# Fitting a minibinder to phosphoribosyl-dephospho-CoA transferase

Picture a patch of protein surface built from strands, loops and a short stretch of helix, where acidic and basic side chains mingle with a few nonpolar ones. That was the surface our binder covered on its target, phosphoribosyl-dephospho-CoA transferase from Betaproteobacteria.

The target had this sequence: MVSLHRHQLAWLTRSGWAAVLGRPWDVQARDCLAHWALHRLPLVVTRQPAHAGADGWIALGLPAPACWGRRRLVLQVPRAAVDGLGEFPRLADVQDLLPPPAWDVLRELLGRLSQCHAAARVFGSYGWQAISGLDHVRAGSDLDLSIAVEGAIHADAVARALGLFEAPQLRLDGELMFGDGAAVAWREWAEWRGGRARAVMVKRLDGVHLHRDAAWCGHTEPMEIAA

The binder, 88 residues long, faced it with helices 1 and 5, and began as: MSRRRREISEDNAEIFRHAVRKLASRSPVMREVLEAVGGAPTNQEFVEALLRRYGEEGLRERLEAAAGSSDLREDADATEDIFEEAAR

The two are predicted to dock like this:
Amino acid sequence: MVSLHRHQLAWLTRSGWAAVLGRPWDVQARDCLAHWALHRLPLVVTRQPAHAGADGWIALGLPAPACWGRRRLVLQVPRAAVDGLGEFPRLADVQDLLPPPAWDVLRELLGRLSQCHAAARVFGSYGWQAISGLDHVRAGSDLDLSIAVEGAIHADAVARALGLFEAPQLRLDGELMFGDGAAVAWREWAEWRGGRARAVMVKRLDGVHLHRDAAWCGHTEPMEIAA
Amino acid sequence: MSRRRREISEDNAEIFRHAVRKLASRSPVMREVLEAVGGAPTNQEFVEALLRRYGEEGLRERLEAAAGSSDLREDADATEDIFEEAAR
Repeated sequence: MVSLHRHQLAWLTRSGWAAVLGRPWDVQARDCLAHWALHRLPLVVTRQPAHAGADGWIALGLPAPACWGRRRLVLQVPRAAVDGLGEFPRLADVQDLLPPPAWDVLRELLGRLSQCHAAARVFGSYGWQAISGLDHVRAGSDLDLSIAVEGAIHADAVARALGLFEAPQLRLDGELMFGDGAAVAWREWAEWRGGRARAVMVKRLDGVHLHRDAAWCGHTEPMEIAA
Repeated sequence: MSRRRREISEDNAEIFRHAVRKLASRSPVMREVLEAVGGAPTNQEFVEALLRRYGEEGLRERLEAAAGSSDLREDADATEDIFEEAAR
């Protein structure tokens, strides 16, 4: 009875991998998936089509590393094929993967997040490189963070902390994850809360929604009112 | 209407237009798309103008080109999903 969430990792059973590898794949995709199976690497929970959940299937994805063309592989598996669920690595545990000029700025960010009682997990190319040990990161890759927040006030504090991150050639991207599974890009959150945008795009496992008021995140009054 | 076409709800048209604008801020391909249709007075007219100019396949090709950057892949896929979901 464990609910799924965005940026969640899923490990398949041995028989689950056998079934996946038995499907038609081109050589490049088969080689990537065979490597994943051999090394017991996870897949990521993606957007779930409405009828797939009713049929007991889970939508999963795999952004392949450079050696397999950085392809986006997608697949569905029955729930019984999932052996376990997990989370992307913590930002604090992957500092060595970031460019050395960003290390001091990263350490400052970690301190600020700790002070506002938040912890970041790294998805995207840096997260996958930490998991697989293969080349996912390339020049210009964003640092993609997922940060759980407890409501709008907490999200504001986290967004302020993220806004102070400034490192050469490394853009900080990512999402604020609310307790009900709603995710919002942190820059869009800041724009919306600051009154510079009238609406915010909220991502969930079941789709994308546009919200103009704060009811979805626990507030009924905007922080700033425009006339 | 002499030809069957997919109808998109006002809510989905609004979300779609928002998603395209977001992509256009970081994707030259999608910026060109946004500029080519100009300002549409309604969100549904925006969708209709895009379909008239590019067609479903032309739009998918441009979303895929935007997704060629790994940084935009998720946003481009979400934009296509909004469009496809409305067609069901």

Every structure and outcome here was predicted computationally, and none was verified by experiment. We compared each design with the parent sequence, meaning the best one up to that point.

## 1. I82N

We began in binder helix 5 with I82N, where Ile82 rested against the target's Val208. Computed against the parent sequence, the edit was negative for binding and was dropped. No reliable arrangement of the complex emerged. Asparagine is polar and a poor helix former, so the binder's own fold may have suffered.

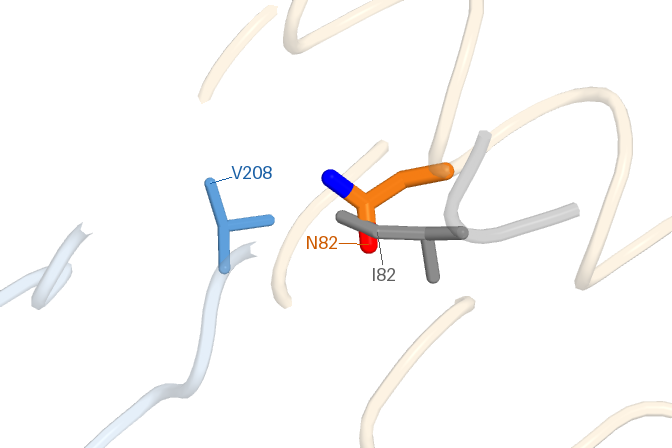
I82N beside Val208, with the old side chain in gray, the new one in orange and target residues in blue. Each close-up shows one of several predicted models, with close polar atoms joined by dashes; the text goes by what most predictions agree on, which may be fewer bonds.

## 2. R26A/S70D

R26A/S70D touched both helices. The binder's Arg26 formed a salt bridge with target Asp142 and lay against Arg171, while its Ser70 hydrogen-bonded to target Arg138. Against the target, the pair made for a roughly unchanged binder in the prediction, so the parent sequence stayed.

The binder shifted: Ala26 only grazed target Arg171, and Asp70 met target Phe123 and the backbone of Gly124. Gains may have offset losses, but the two edits' effects could not be separated.

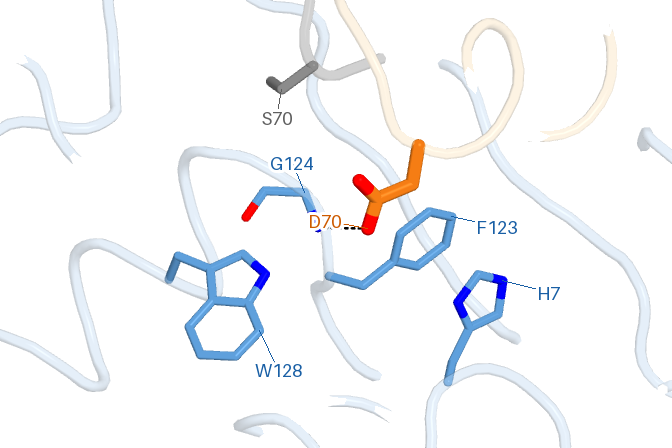
S70D with target His7, Phe123, Gly124 and Trp128.

## 3. E14K

E14K reversed a charge in helix 1, where Glu14 leaned on the target's Leu210 and paired with its Arg212. Predicted binding after E14K was worse than that of the parent sequence, which we kept. The binder's placement became uncertain, plausibly because lysine and the target's arginine repelled each other.

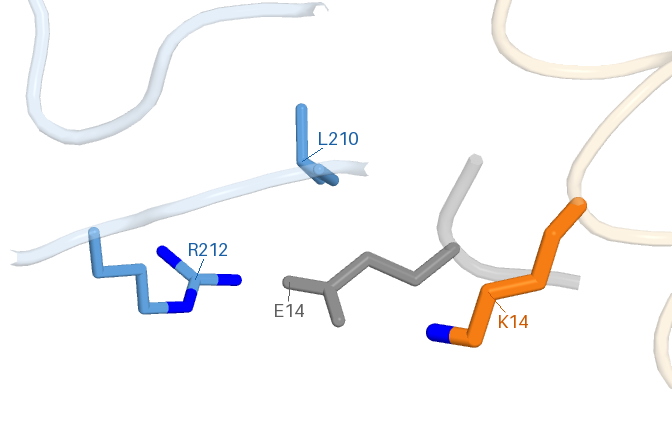
E14K with target Leu210 and Arg212.

## 4. E74Y

In helix 5, E74Y replaced a glutamate that bridged to target Arg6 but sat near the like-charged Glu175. Bearing this edit, the binder was expected to bind with about the same strength, and Glu74 stayed. Tyr74 settled against target Lys203 as the binder shifted, and binder Ile82 left target Val208. Losing an attraction and a repulsion together perhaps evened out.

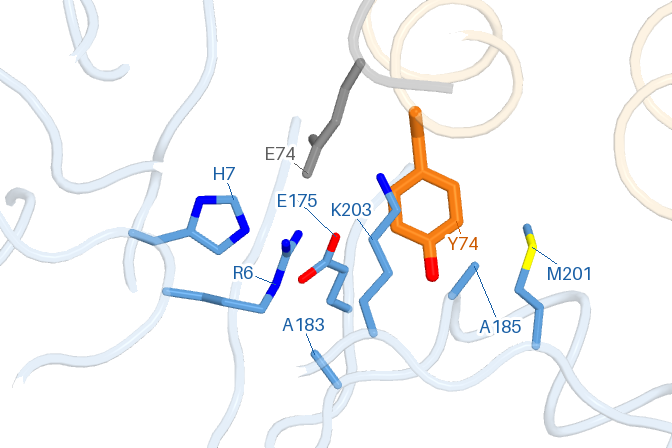
E74Y with target residues including Arg6, Glu175 and Lys203.

## 5. H18E

H18E changed a helix 1 histidine that hydrogen-bonded to the target's Glu188 and nestled against its Met201 and Leu210. Computed against the parent sequence, H18E came out negative for binding and was set aside. The complex had no dependable structure. A carboxylate would probably repel Glu188 and suit those nonpolar neighbours less well than a ring.

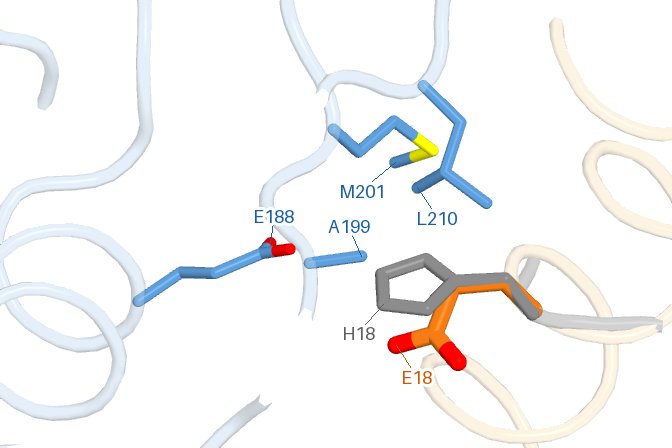
H18E with target Glu188, Ala199, Met201 and Leu210.

## 6. D11E/D71E

D11E/D71E lengthened two acidic side chains. Asp11, in binder helix 1, had no steady partner, and Asp71, in helix 5, pressed against another acid, target Asp142. Against the target, these edits made for a better predicted binder, which became the parent sequence.

Glu11 hydrogen-bonded to target His209, and Glu71 lay against target Asp173, still beside a like charge. The binder's Ser69 and Ser70 gained hydrogen bonds to target Asp142 and Asp144, respectively. Extra reach may have improved the fit, though neither edit could be credited alone.

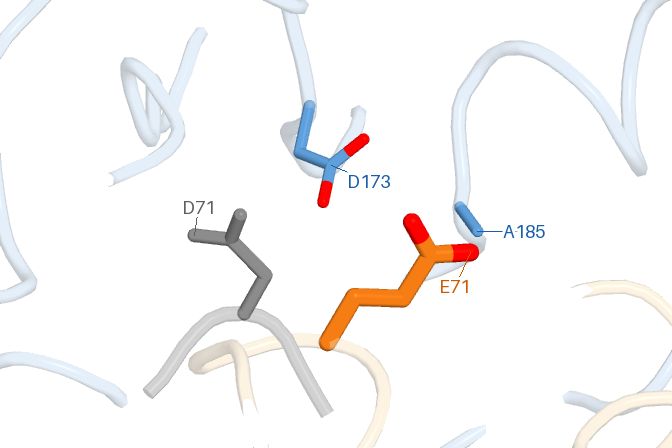
D71E with target Asp173 and Ala185.

## 7. K22R

K22R exchanged one base for another in helix 1, where Lys22 paired with the target's Glu188 near its Lys203. Modelled binding after K22R was worse than that of the parent sequence, so lysine stayed. Arg22 kept the salt bridge and added contact with target Met201. The cost may have arisen elsewhere, since binder Ser69 let go of target Asp142, and binder Glu74 of target Lys203, although other contacts formed.

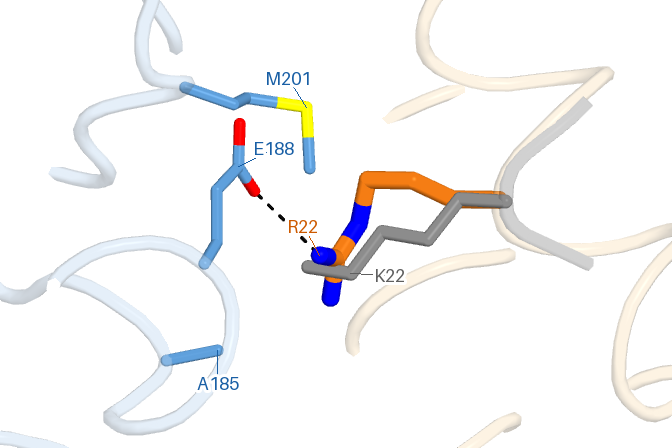
K22R with target Ala185, Glu188 and Met201.

## 8. S70D

Next came S70D on its own. Ser70, in helix 5, now touched the target's Phe123 and hydrogen-bonded to its Asp144. Bearing S70D, the binder was predicted to bind far less strongly, and the edit was discarded.

No convincing placement was found. Aspartate would have traded a hydrogen bond donor for a negative charge beside Asp144. Design 2 may have tolerated it because that binder differed at positions 11, 26 and 71 and could settle another way.

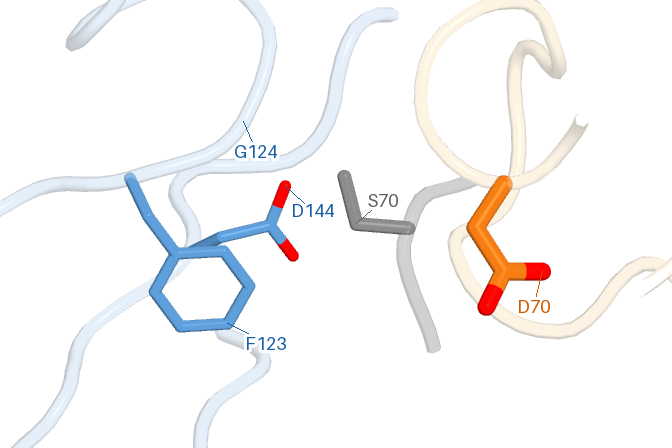
S70D with target Phe123, Gly124 and Asp144.

## 9. A78M

A78M enlarged a helix 5 alanine that only brushed target Val208. Against the target, it made for an essentially unchanged binder in the model and was not carried forward. Met78 reached target Met201, Lys203 and Val208, but binder Ser69 and Ser70 lost their hydrogen bonds to the target's aspartates, possibly cancelling the benefit.

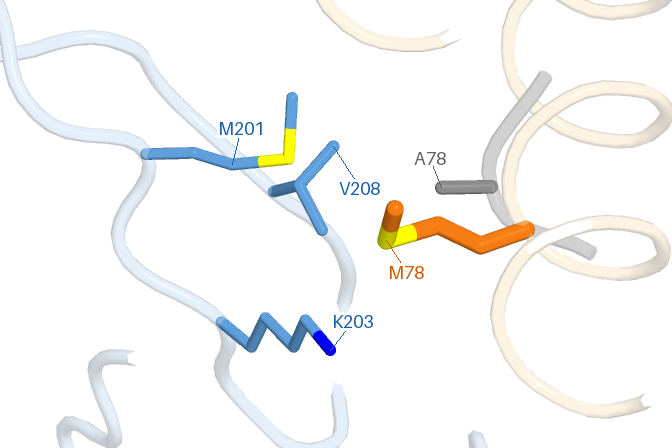
A78M with target Met201, Lys203 and Val208.

## 10. S69R/E74N

S69R/E74N altered a loop serine that hydrogen-bonded to target Asp142 and the helix 5 glutamate that now bridged to target Arg6 and Lys203. Predicted binding after these edits was far worse than that of the parent sequence, and neither was kept.

The new contacts could not be trusted. Since position 74 had accepted tyrosine earlier, a bulky arginine in the loop was a reasonable suspect, but removing the salt bridges could also have mattered here.

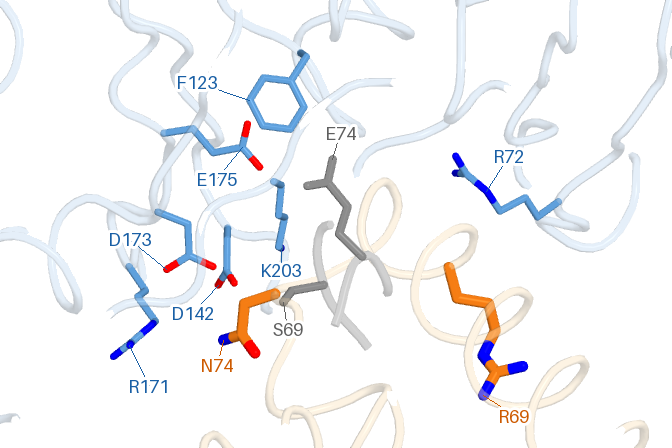
S69R/E74N with target residues including Asp142, Arg171, Glu175 and Lys203.

## 11. I15Y/A78Y

I15Y/A78Y put a tyrosine on each contacting helix. The binder's Ile15 lay on target Val208 and Leu210, and its Ala78 skimmed that same valine. Computed against the parent sequence, the pair was strongly negative for binding and was dropped. The binder found no clear seat. Two rigid rings may have crowded a space that had room for a flexible methionine, though either alone could have been responsible.

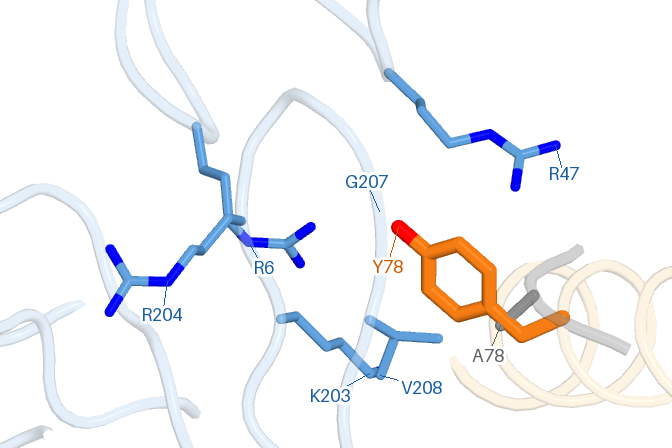
A78Y with target residues including Lys203, Arg204, Gly207 and Val208.

## 12. R26Q

R26Q removed a charge from helix 1, where Arg26 bridged to the target's Asp142 and Asp173 while lying against its Arg171. Bearing R26Q, the binder was expected to bind about as strongly as before, so the parent sequence stood. Gln26 hydrogen-bonded to Arg171, and turning that repulsion into an attraction probably compensated for the lost bridges.

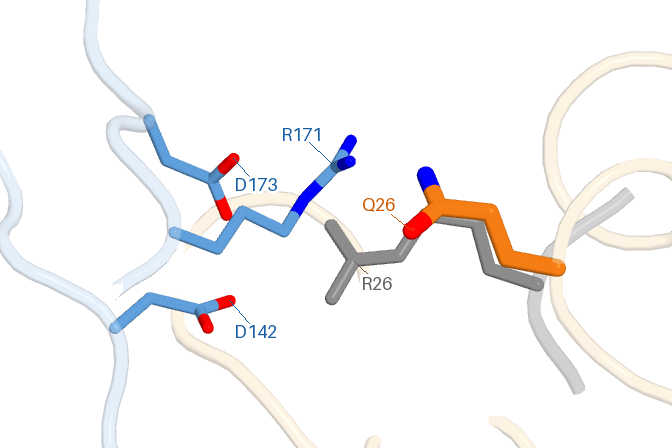
R26Q with target Asp142, Arg171 and Asp173.

## 13. S25R

One position earlier in helix 1, S25R replaced a serine with no consistent target contact. Computed against the parent sequence, S25R was positive for binding, and we carried it forward. Arg25 formed a salt bridge with target Glu191, although binder Ile15 slipped off target Leu210. The long, basic side chain apparently reached an acid that serine could not.

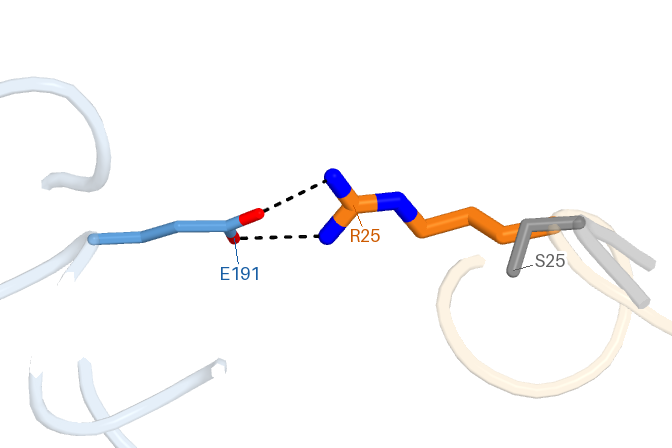
S25R with target Glu191.

## 14. D75Y

D75Y changed a helix 5 aspartate that held a salt bridge with target Lys203. Against the target, it made for a far better predicted binder, which became the parent sequence.

Tyr75 lay against target Met201 and hydrogen-bonded to Glu188. The binder's Lys22 switched its salt bridge from target Glu188 to Glu191, and its Ile15 regained target Leu210. Tyrosine likely suited this mixed patch by offering a ring to the methionine and a hydroxyl to the acid.

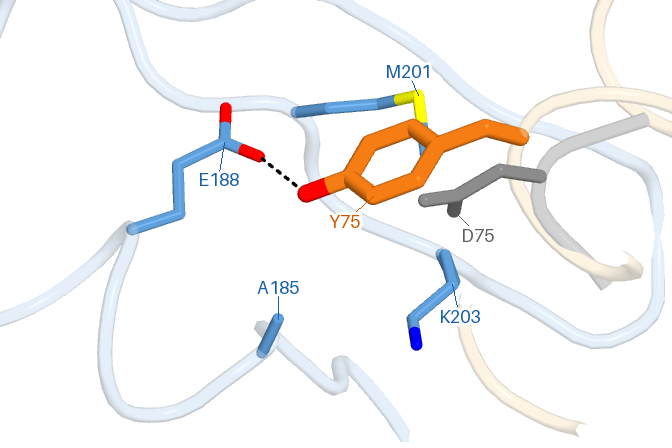
D75Y with target Ala185, Glu188, Met201 and Lys203.

## 15. E14Q

E14Q neutralized binder Glu14, which still touched the target's Leu210 and paired with its Arg212. Modelled binding after E14Q was on par with that of the parent sequence, which we retained. Gln14 lost the salt bridge but stayed on Leu210. Alongside design 3, this suggested that avoiding a positive charge here mattered more than keeping a negative one.

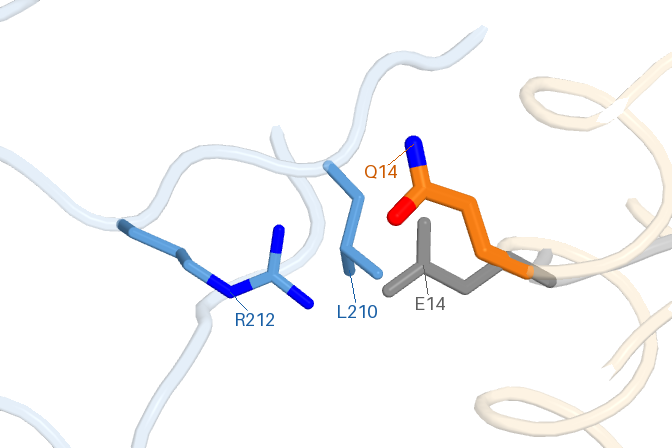
E14Q with target Leu210 and Arg212.

## 16. I15Y/E71Y

I15Y/E71Y replaced the helix 1 isoleucine resting on target Val208 and Leu210, and the helix 5 glutamate beside target Asp173. Bearing both edits, the binder was predicted to bind far less strongly, and the parent sequence stayed. Its position on the target was unresolved. Sharing I15Y with design 11 pointed toward crowding at position 15, but that edit was never tested alone.

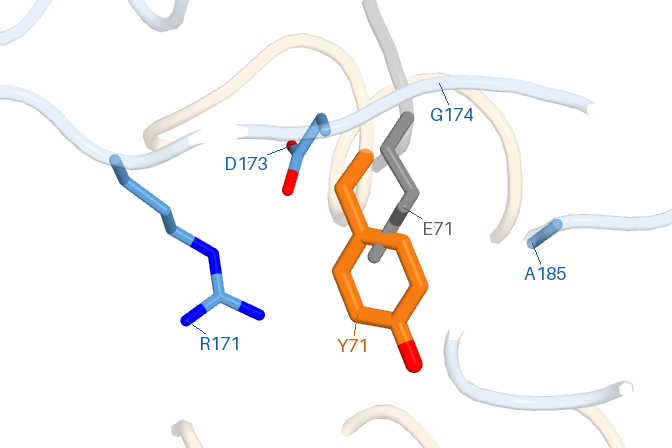
E71Y with target Arg171, Asp173, Gly174 and Ala185.

## What this target wants from a binder

The best design overall carried D11E/S25R/D71E/D75Y. Its predicted binding was far better than that of the starting design, and its interface was modelled with confidence.

Its sequence was: MSRRRREISEENAEIFRHAVRKLARRSPVMREVLEAVGGAPTNQEFVEALLRRYGEEGLRERLEAAAGSSELREYADATEDIFEEAAR

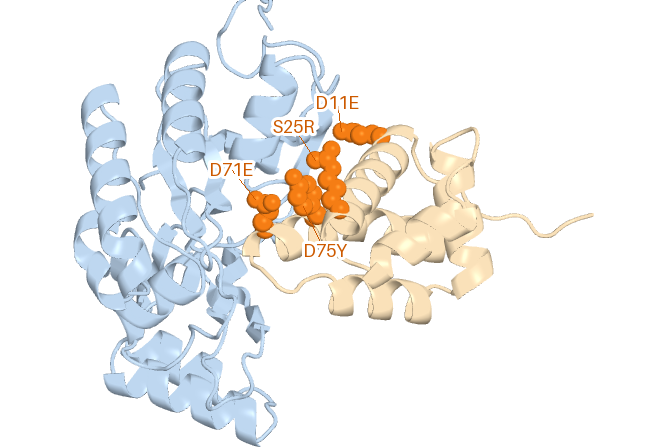
The whole final complex, with the target in pale blue, the binder in pale orange and the side chains changed by D11E/S25R/D71E/D75Y as orange spheres.

The predictions favored covering the target's Met201, Val208 and Leu210 while satisfying the acids nearby. On the binder, that meant an aliphatic Ile15 and hydrogen-bonding rings at His18 and Tyr75, both of which reached target Glu188. Around them, the predictions favored Lys22 and Arg25 facing target Glu191, small hydroxyl side chains at 69 and 70 facing target Asp142 and Asp144, and glutamates at 11 and 71, tested only as a pair.

Several salt bridges appeared negotiable: binder positions 14 and 26 accepted glutamine, and 74 accepted tyrosine in an early design. Extra contact from methionine at 78 brought no clear gain.

The predictions argued against lysine at binder position 14, an acid at 18, arginine at 22, asparagine at 82, and aspartate at 70 once that position engaged target Asp144. They also disfavored S69R/E74N and both tyrosine pairs involving position 15. Added bulk seemed to pay best where a side chain met a nonpolar surface and a polar partner at once.